A tryptophan in the middle of a run of three, on a strand rich in aromatic residues, marks the site addressed here on a DUF551 domain-containing protein from Lachnospiraceae. The binder is a nanobody. All structures and effects on binding described here are computed, and none has been tested by experiment.

Target sequence: MNILEKILEEIEERKKAYHMYSKEVDMIAMLDIRQRMRELNCVEKIIRSHMDEVKNDDWIPVEERLPEEDERYKGRKVIDVLVTTAKGKATKVQRQSHNGYWWWGRIYGEPTAWQPLPEPYIKNPK

Starting nanobody: QVQLQESGGGLVQAGGSLRLSCAASGSTSGILRTGWYRQAPGKQRELLASIFVDGSTNYADSVKDRFTISRDNAKNTVYLQINSLKPEDTAVYYCNSIVLLSPYSNAEYWGQGTQVTVSS

Computed backbone of the complex, before any changes:
């Protein structure tokens, strides 16, 4: 369970507690609890909108676009990328070519998605 | 599914020649590339030559003057002619095919290998 999923579980538990407490309090306190629950619902919506973005934002499905079709690799004959396979492992794989034919070099399993290699770590950036 | 079977290896004296064969069977219509590799004991497997579906070829610099790759489409067989053999050519020779399964994926198939031994 990732950190965003943990935060959502904690928000849900707090909403349940407010709901149970609201059955035992006067009208003024009930209205205050309703406002607090509205704020929690708003925060939950914001978190959920970013969870989908974080989960798959950097991955490009192979059915959508292959590396050679991406503008950043225009003119390349060999392209290094990260690839996920059907088993869910992410590895560096070489997209290779010859005379307009393309294939995955040394791939173990069926590719599902790819992404560009990250920039290398620079200990003392300029 | 593609099965590859090498043949034509054996013992030969230095300066001699052999023709290796790689016969492909099964679902061979998707073969994009067939290559010949070799591996001597204790060494990494090295690519020697490739032939592509369009008939074009590539050779490793170390063998380009002595080795010739060719294909007989009617027999689904790729050949490696190896001439002027030296003791350092002693290795197990493997063929390998890259087969396109879809626009998005490919598989790689290997034969079991054929031993070439070059005596002085």
């Amino acid at each position: 369970m990732n950190i965003l999923e943990k935060i959502l579980e904690e928000i849900e538990e707090r909403k349940k507690a407010y709901h149970m407490y609201s059955k035992e309090v006067d009208m003024i306190a009930m209205l205050d609890i309703r406002q607090r629950m509205r704020e929690l619902n708003c925060v939950e919506k914001i978190i959920r909108s970013h969870m989908d973005e974080v989960k798959n934002d950097d991955w490009i499905p192979v059915e959508e676009r292959l590396p050679e079709e991406d503008e950043r690799y225009k003119g390349r004959k060999v392209i290094d990328v990260l690839v996920t396979t059907a088993k869910g492992k992410a590895t560096k794989v070489q997209r290779q070519s010859h005379n307009g034919y393309w294939w995955w070099g040394r791939i173990y399993g069926e590719p599902t998605a790819w992404q560009p290699l990250p920039e290398p770590y620079i200990k003392n950036p300029k | 599914q593609v099965q590859l079977q090498e043949s034509g290896g054996g013992l030969v004296q230095a300066g001699g020649s052999l023709r290796l064969s790689c016969a492909a069977s099964g679902s061979t219509s998707g073969i994009l590339r067939t290559g010949w590799y070799r591996q001597a004991p204790g060494k990494q497997r090295e690519l020697l030559a490739s032939i592509f579906v369009d008939g074009s070829t590539n050779y490793a610099d170390s063998v380009k003057d002595r080795f010739t790759i060719s294909r007989d489409n009617a027999k689904n067989t790729v050949y490696l002619q190896i001439n002027s053999l030296k003791p350092e050519d002693t290795a197990v020779y493997y063929c390998n095919s890259i087969v396109l399964l879809s626009p998005y994926s490919n598989a790689e198939y290997w034969g079991q290998g054929t031993q070439v031994t070059v005596s002085s």

Residues are numbered sequentially along each chain, not by an antibody scheme. In the starting model, that tryptophan, target Trp103, is contacted by binder Leu32 in CDR1, Phe52 in CDR2, and Ile98 and Asn106 in CDR3. CDR2 also meets target His98, Asn99 and Tyr101, while CDR3 reaches target Trp104, Pro111 and the loop carrying Val62, Glu63 and Leu66. Each variant is made from the best design so far and compared with it.

Y104W, in CDR3, is disfavored by the calculation. Binder Tyr104 rests against target Val62, Glu63 and Leu66 and has a backbone hydrogen bond with target Trp104. Tryptophan keeps all of this and adds a hydrogen bond to the backbone of Val62, so the contacts do not explain the result. An extra hydrogen bond need not make a better design, and the tyrosine stays.

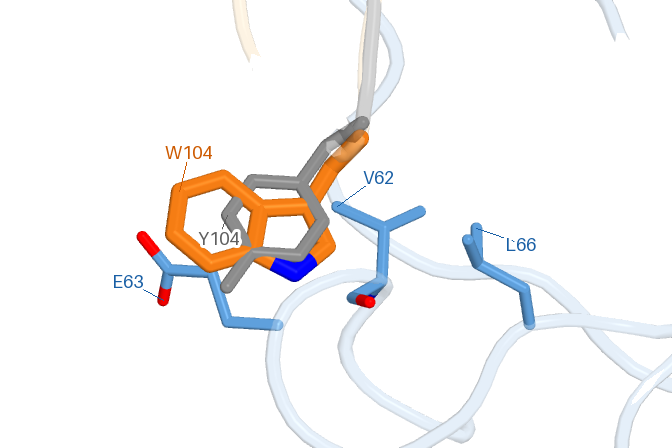
Y104W beside target Val62, Glu63 and Leu66, with the old side chain in gray, the new one in orange and the target residues in blue. In every panel, a dashed line is a polar contact in that particular model; the text goes by what most predictions agree on, which may be fewer bonds.

The calculation disfavors L32Y, in CDR1. Leucine lies against the rings of target Tyr101 and Trp103, whereas the tyrosine variant cannot be placed reliably on the target. A longer, rigid ring with a polar tip may fit poorly in a space that suits leucine, which is retained.

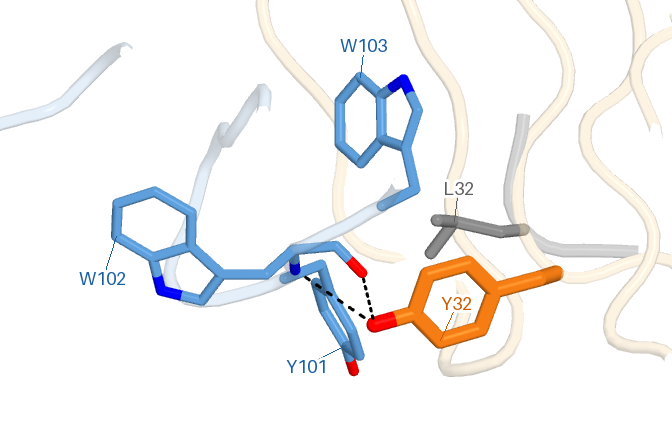
L32Y with target Tyr101, Trp102 and Trp103.

L32V/F52I/I98T, which alters all three CDRs, is strongly disfavored. The original residues all touch target Trp103, with binder Leu32 also reaching target Tyr101 and binder Phe52 reaching target His98. With smaller, beta-branched side chains in their place, the model finds no dependable binding arrangement. Thinning the nonpolar cover over Trp103 is a plausible cause, although the loss cannot be assigned to any one substitution.

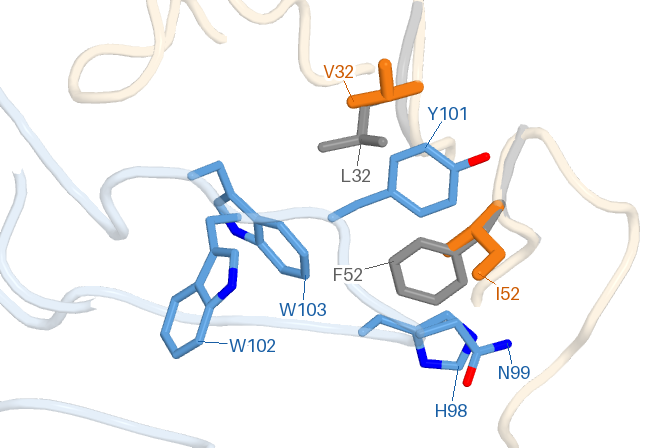
L32V and F52I near target His98, Tyr101 and Trp103, with the variant superimposed on the earlier design's pose.

S105W, in CDR3, is favored by the calculation and gives a new best design so far. Serine touches only target Pro111. Tryptophan extends along target Gly109, Glu110 and Pro111 and forms a hydrogen bond to the backbone of Gly109. The indole probably suits this loop because its broad face can cover glycine and proline, while its NH can donate to a backbone carbonyl.

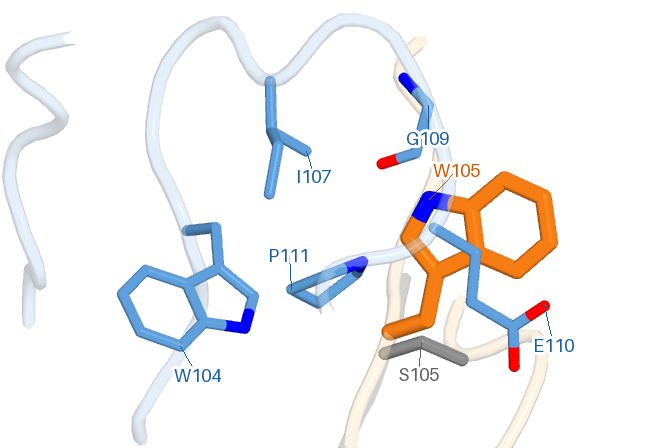
S105W with target Trp104, Ile107, Gly109, Glu110 and Pro111.

At the neighboring CDR3 position, N106I is heavily disfavored. Binder Asn106 sits against target Trp103 and Trp104 and hydrogen bonds to the backbone of the latter; with isoleucine, the predicted complex becomes uncertain. Aromatic surroundings might seem to invite a hydrophobic residue, but an isoleucine side chain cannot pair with an exposed backbone group as an amide can. That lost pairing is a likely cause.

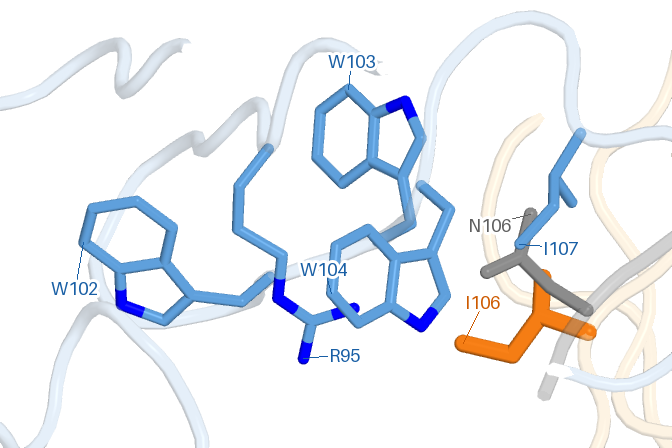
N106I near target Arg95, Trp103 and Trp104, with the variant overlaid on the earlier design's pose.

Changing CDR3 by W105T gives a variant that the calculation disfavors. Threonine still touches target Glu110 and Pro111, but loses both the packing and the hydrogen bond at Gly109. Elsewhere, binder Tyr104 loses target Leu66, while binder Leu32, Val53 and Leu100 pick up target Met27. These new contacts apparently do not make up for the reduced coverage of the loop, and binder Trp105 is kept.

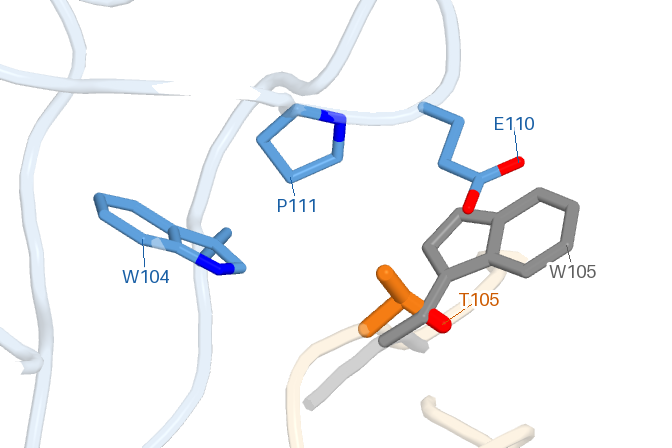
W105T with target Trp104, Glu110 and Pro111, the old binder superimposed on the new pose.

D54M, in CDR2, is disfavored by a wide margin. In the best design so far, binder Asp54 leans on target Tyr101, and the methionine variant has no well-defined placement. That contact alone does not account for so large an effect. Aspartate often stabilizes tight turns and is comfortable in solvent, so a long nonpolar replacement may disturb the CDR2 loop itself.

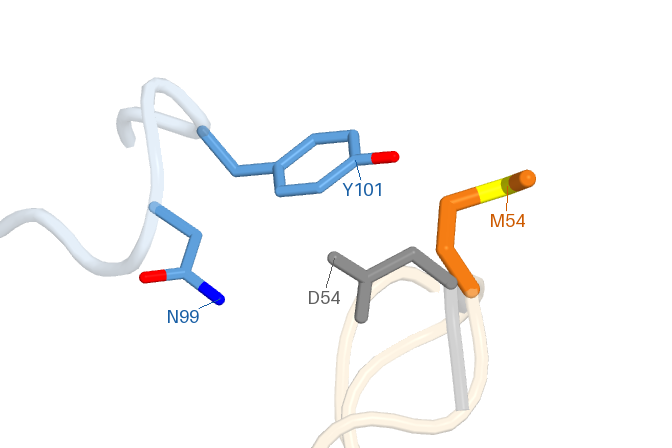
D54M beside target Asn99 and Tyr101, with the variant set onto the earlier design's pose.

The calculation strongly disfavors N106L, in CDR3. Asparagine's contacts with target Trp103 and Trp104 again give way to an unreliable model of the complex. Leucine is close to asparagine in shape and lacks the beta branch of isoleucine, yet it also fares badly. Together the two variants suggest that the polar amide, with its hydrogen bond to the target backbone, is what this position needs.

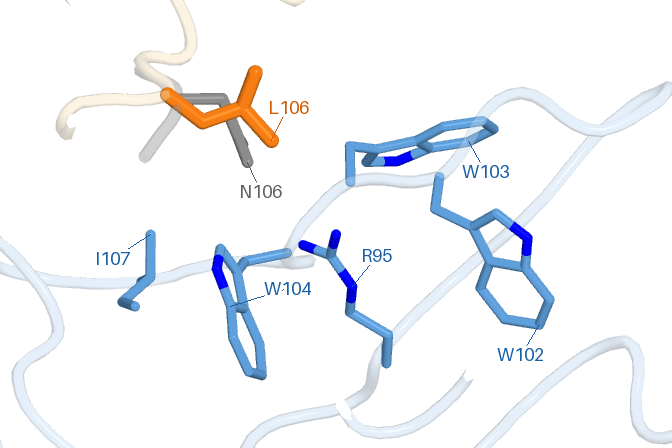
N106L near target Arg95, Trp103 and Trp104, with the variant superimposed on the earlier design's pose.

T28I/V53I/W105G, with a substitution in each CDR, is disfavored. Binder position 28 has no persistent contact with the target before or after, and position 53 touches target Tyr101 as either valine or isoleucine. Glycine at 105 only grazes target Trp104, Gly109, Glu110 and Pro111. The nanobody shifts on the target, and binder Ser102 gains a hydrogen bond to Glu110. Removal of the indole is the most visible change and would fit the W105T result, but this variant does not isolate it.

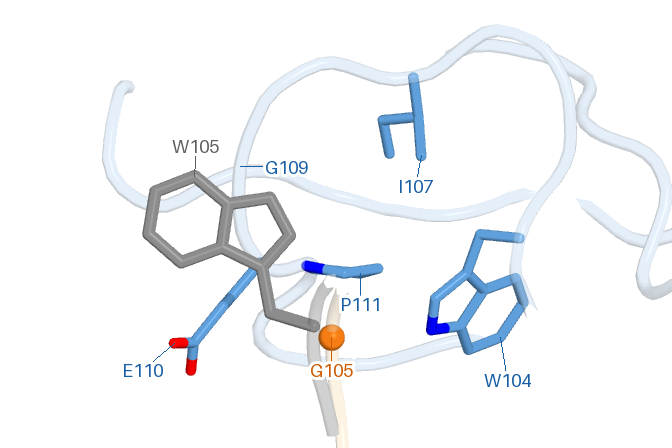
W105G with target Trp104, Ile107, Gly109, Glu110 and Pro111.

The calculation favors E108I, in CDR3, and it is carried forward alongside S105W. Glutamate makes only glancing contact with target Arg106, so the opposite charges do not appear to form a stable salt bridge. Isoleucine settles against target Gly105, and binder Phe52 gains a contact with target Asn99. Glycine leaves the target's main chain accessible, and a nonpolar side chain lying on it is probably worth more than a loosely paired charge.

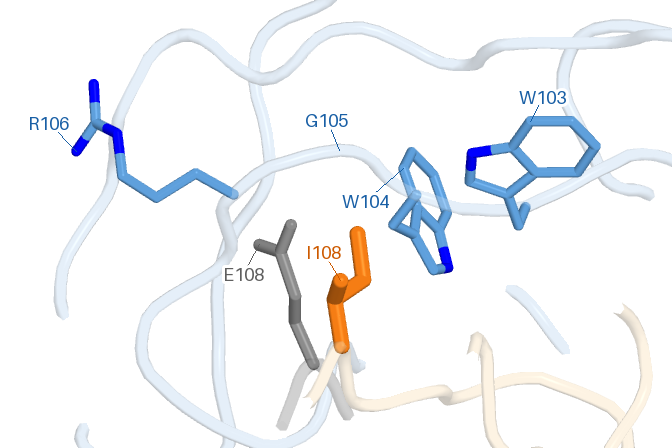
E108I with target Trp103, Trp104, Gly105 and Arg106.

S50A/V53P/N58D, all in CDR2, is favored, and the three substitutions join the best design so far. Binder Ala50 brushes target His98, where serine had no lasting contact, and Pro53 takes over valine's contact with target Tyr101. Binder Asn58 touches target His98 and hydrogen bonds to Asn99, whereas Asp58 both touches and hydrogen bonds to His98. Binder Arg33 also gains packing and a hydrogen bond at His98.

In exchange, binder Phe52 loses target Trp103, binder Asp54 stops packing against target Tyr101, and binder Ser56 loses its hydrogen bond to target Asn99. A histidine ring can both donate and accept hydrogen bonds, so a fuller polar network around His98 may explain the gain, though the credit belongs to the set as a whole.

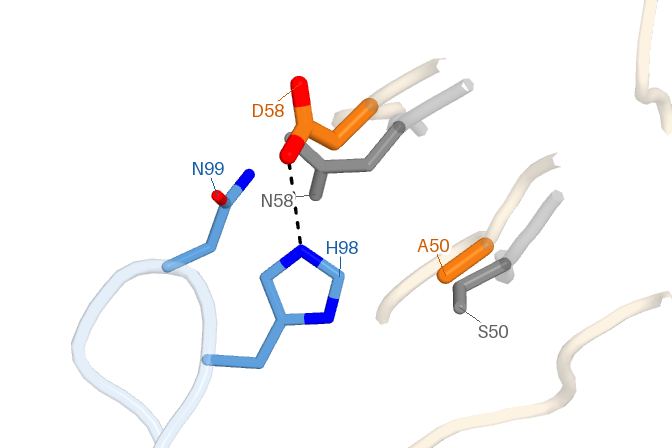
N58D and S50A beside target His98 and Asn99.

With W105N in CDR3, the design is strongly disfavored. Asparagine touches target Glu110 and Pro111 and hydrogen bonds to Glu110, but gives up the packing and backbone hydrogen bond at Gly109. Binder Arg33 also loses its packing against target His98. As with serine, threonine and glycine here, a small residue seems unable to replace the broad indole, even when it brings a hydrogen bond of its own.

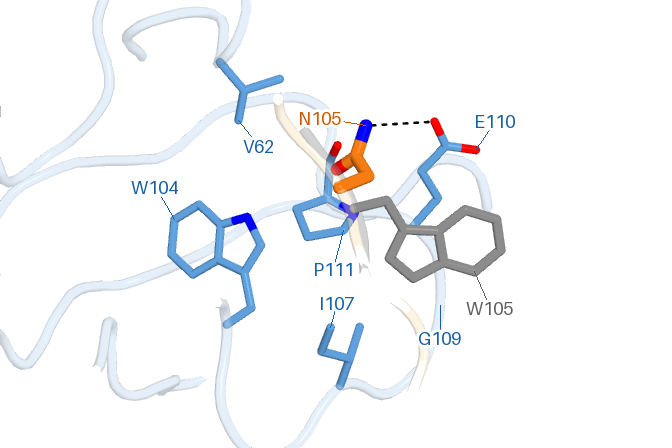
W105N with target Trp104, Gly109, Glu110 and Pro111.

S56R/I98T/Y104L, spanning CDR2 and CDR3, is heavily disfavored by the calculation. Beforehand, binder Ser56 has only marginal contact with target Asn99, Ile98 lies on target Trp103, and Tyr104 covers target Val62, Glu63 and Leu66. Afterward, no trustworthy pose emerges. The variant adds a bulky charge, makes a nonpolar contact residue smaller and more polar, and removes an aromatic ring; any of these could contribute.

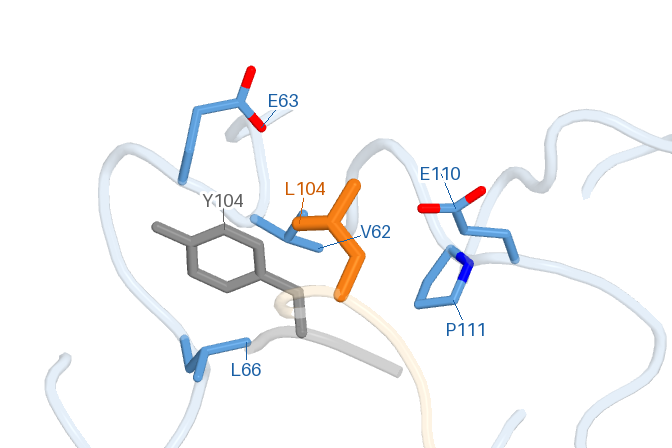
Y104L near target Val62, Glu63 and Leu66, with the variant overlaid on the earlier design's pose.

The calculation disfavors F52R, in CDR2, by a large margin. Binder Phe52 now nestles against target His98, Asn99 and Tyr101, and arginine leaves the nanobody without a convincing placement. Arginine can stack on aromatic rings, but here it probably brings a flexible, charged group into a partly buried space better filled by a neutral ring.

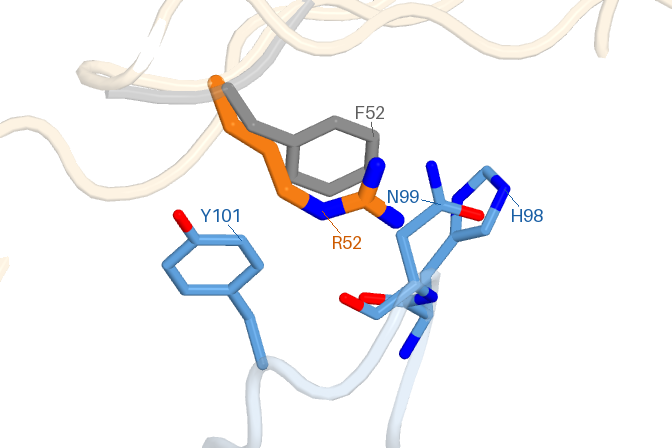
F52R among target His98, Asn99 and Tyr101, with the variant set onto the earlier design's pose.

P53V, which restores the starting residue in CDR2, is neither clearly favored nor disfavored, so proline stays. Both residues touch target Tyr101. With valine, binder Leu32 loses its packing against target Trp103 and binder Arg33 its packing against target His98, at no evident cost. This suggests that the earlier CDR2 gain owes more to S50A, N58D or both than to the proline.

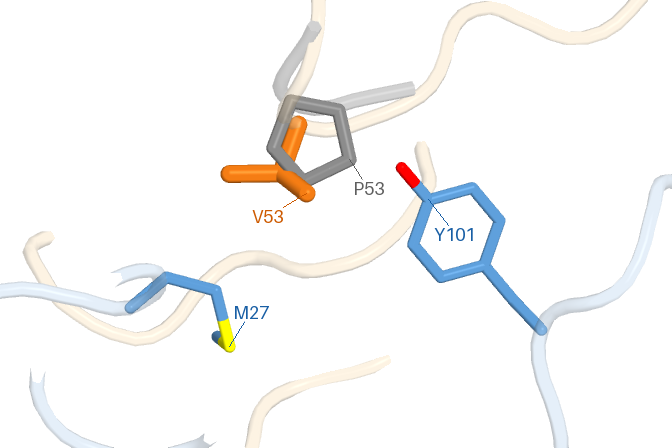
P53V with target Met27 and Tyr101, the old binder superimposed on the new pose.

F52R/Y104D/N106R, in CDR2 and CDR3, is strongly disfavored. It replaces the binder's ring beside target His98 and Tyr101, its ring on the target's Val62 loop, and its amide at the backbone of target Trp104, and the resulting complex cannot be modeled with confidence. The new aspartate might be repelled by target Glu63, and arginine may be too long for position 106. However, F52R alone causes a large loss, so little can be concluded about the other two.

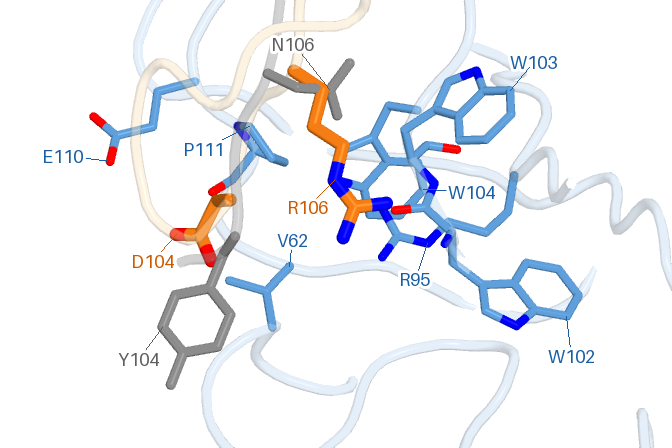
Y104D and N106R near target Val62, Arg95, Trp103 and Trp104, with the variant overlaid on the earlier design's pose.

I98L, in CDR3, is sharply disfavored by the calculation. Isoleucine rests on target Trp103, whereas the leucine variant has no reliable docking position. The two side chains have the same size and similar hydrophobicity, so shape is the likely difference. Branching at the beta carbon may fit the indole better or help hold the base of CDR3, although the contacts cannot settle which.

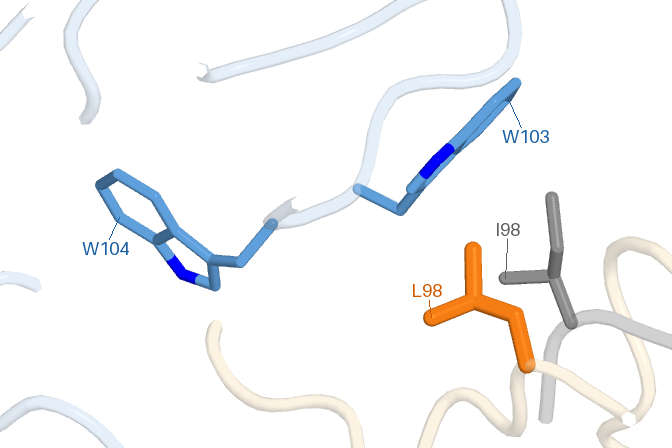
I98L beside target Trp103 and Trp104.

The best design overall is S50A/V53P/N58D/S105W/E108I. The calculation strongly favors it over the starting nanobody, and its interface is predicted with confidence.

Final nanobody: QVQLQESGGGLVQAGGSLRLSCAASGSTSGILRTGWYRQAPGKQRELLAAIFPDGSTDYADSVKDRFTISRDNAKNTVYLQINSLKPEDTAVYYCNSIVLLSPYWNAIYWGQGTQVTVSS

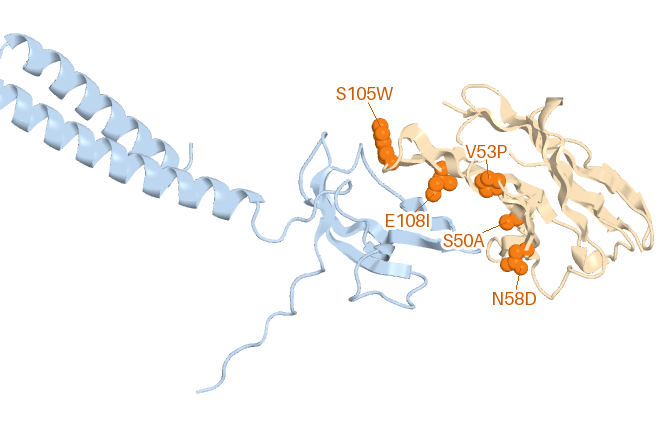
The whole final complex, with the target in pale blue, the binder in pale orange and the side chains that differ from the start as orange spheres.

Against this target, the predictions favor a binder that covers the aromatic strand with closely fitting nonpolar side chains: Leu32 against target Tyr101 and Trp103, Ile98 against Trp103, and Phe52 against His98, Asn99 and Tyr101. On the neighboring loops they favor tyrosine at binder position 104 for target Val62, Glu63 and Leu66, tryptophan at 105 for target Gly109 to Pro111, and isoleucine at 108 for target Gly105.

The preferred polar residues have specific hydrogen-bond partners in the final model. Binder Asn106 pairs with the backbone of target Trp104, binder Arg33 and Asp58 with target His98, and binder Asp54 with target Tyr101. Binder position 53 accepts either proline or valine. The changes to avoid in the binder, by these predictions, are aliphatic residues at 106, small residues at 105, arginine at 52, methionine at 54, and bulkier aromatics at 32 or 104. At position 98, even the conservative step from isoleucine to leucine is predicted to be costly.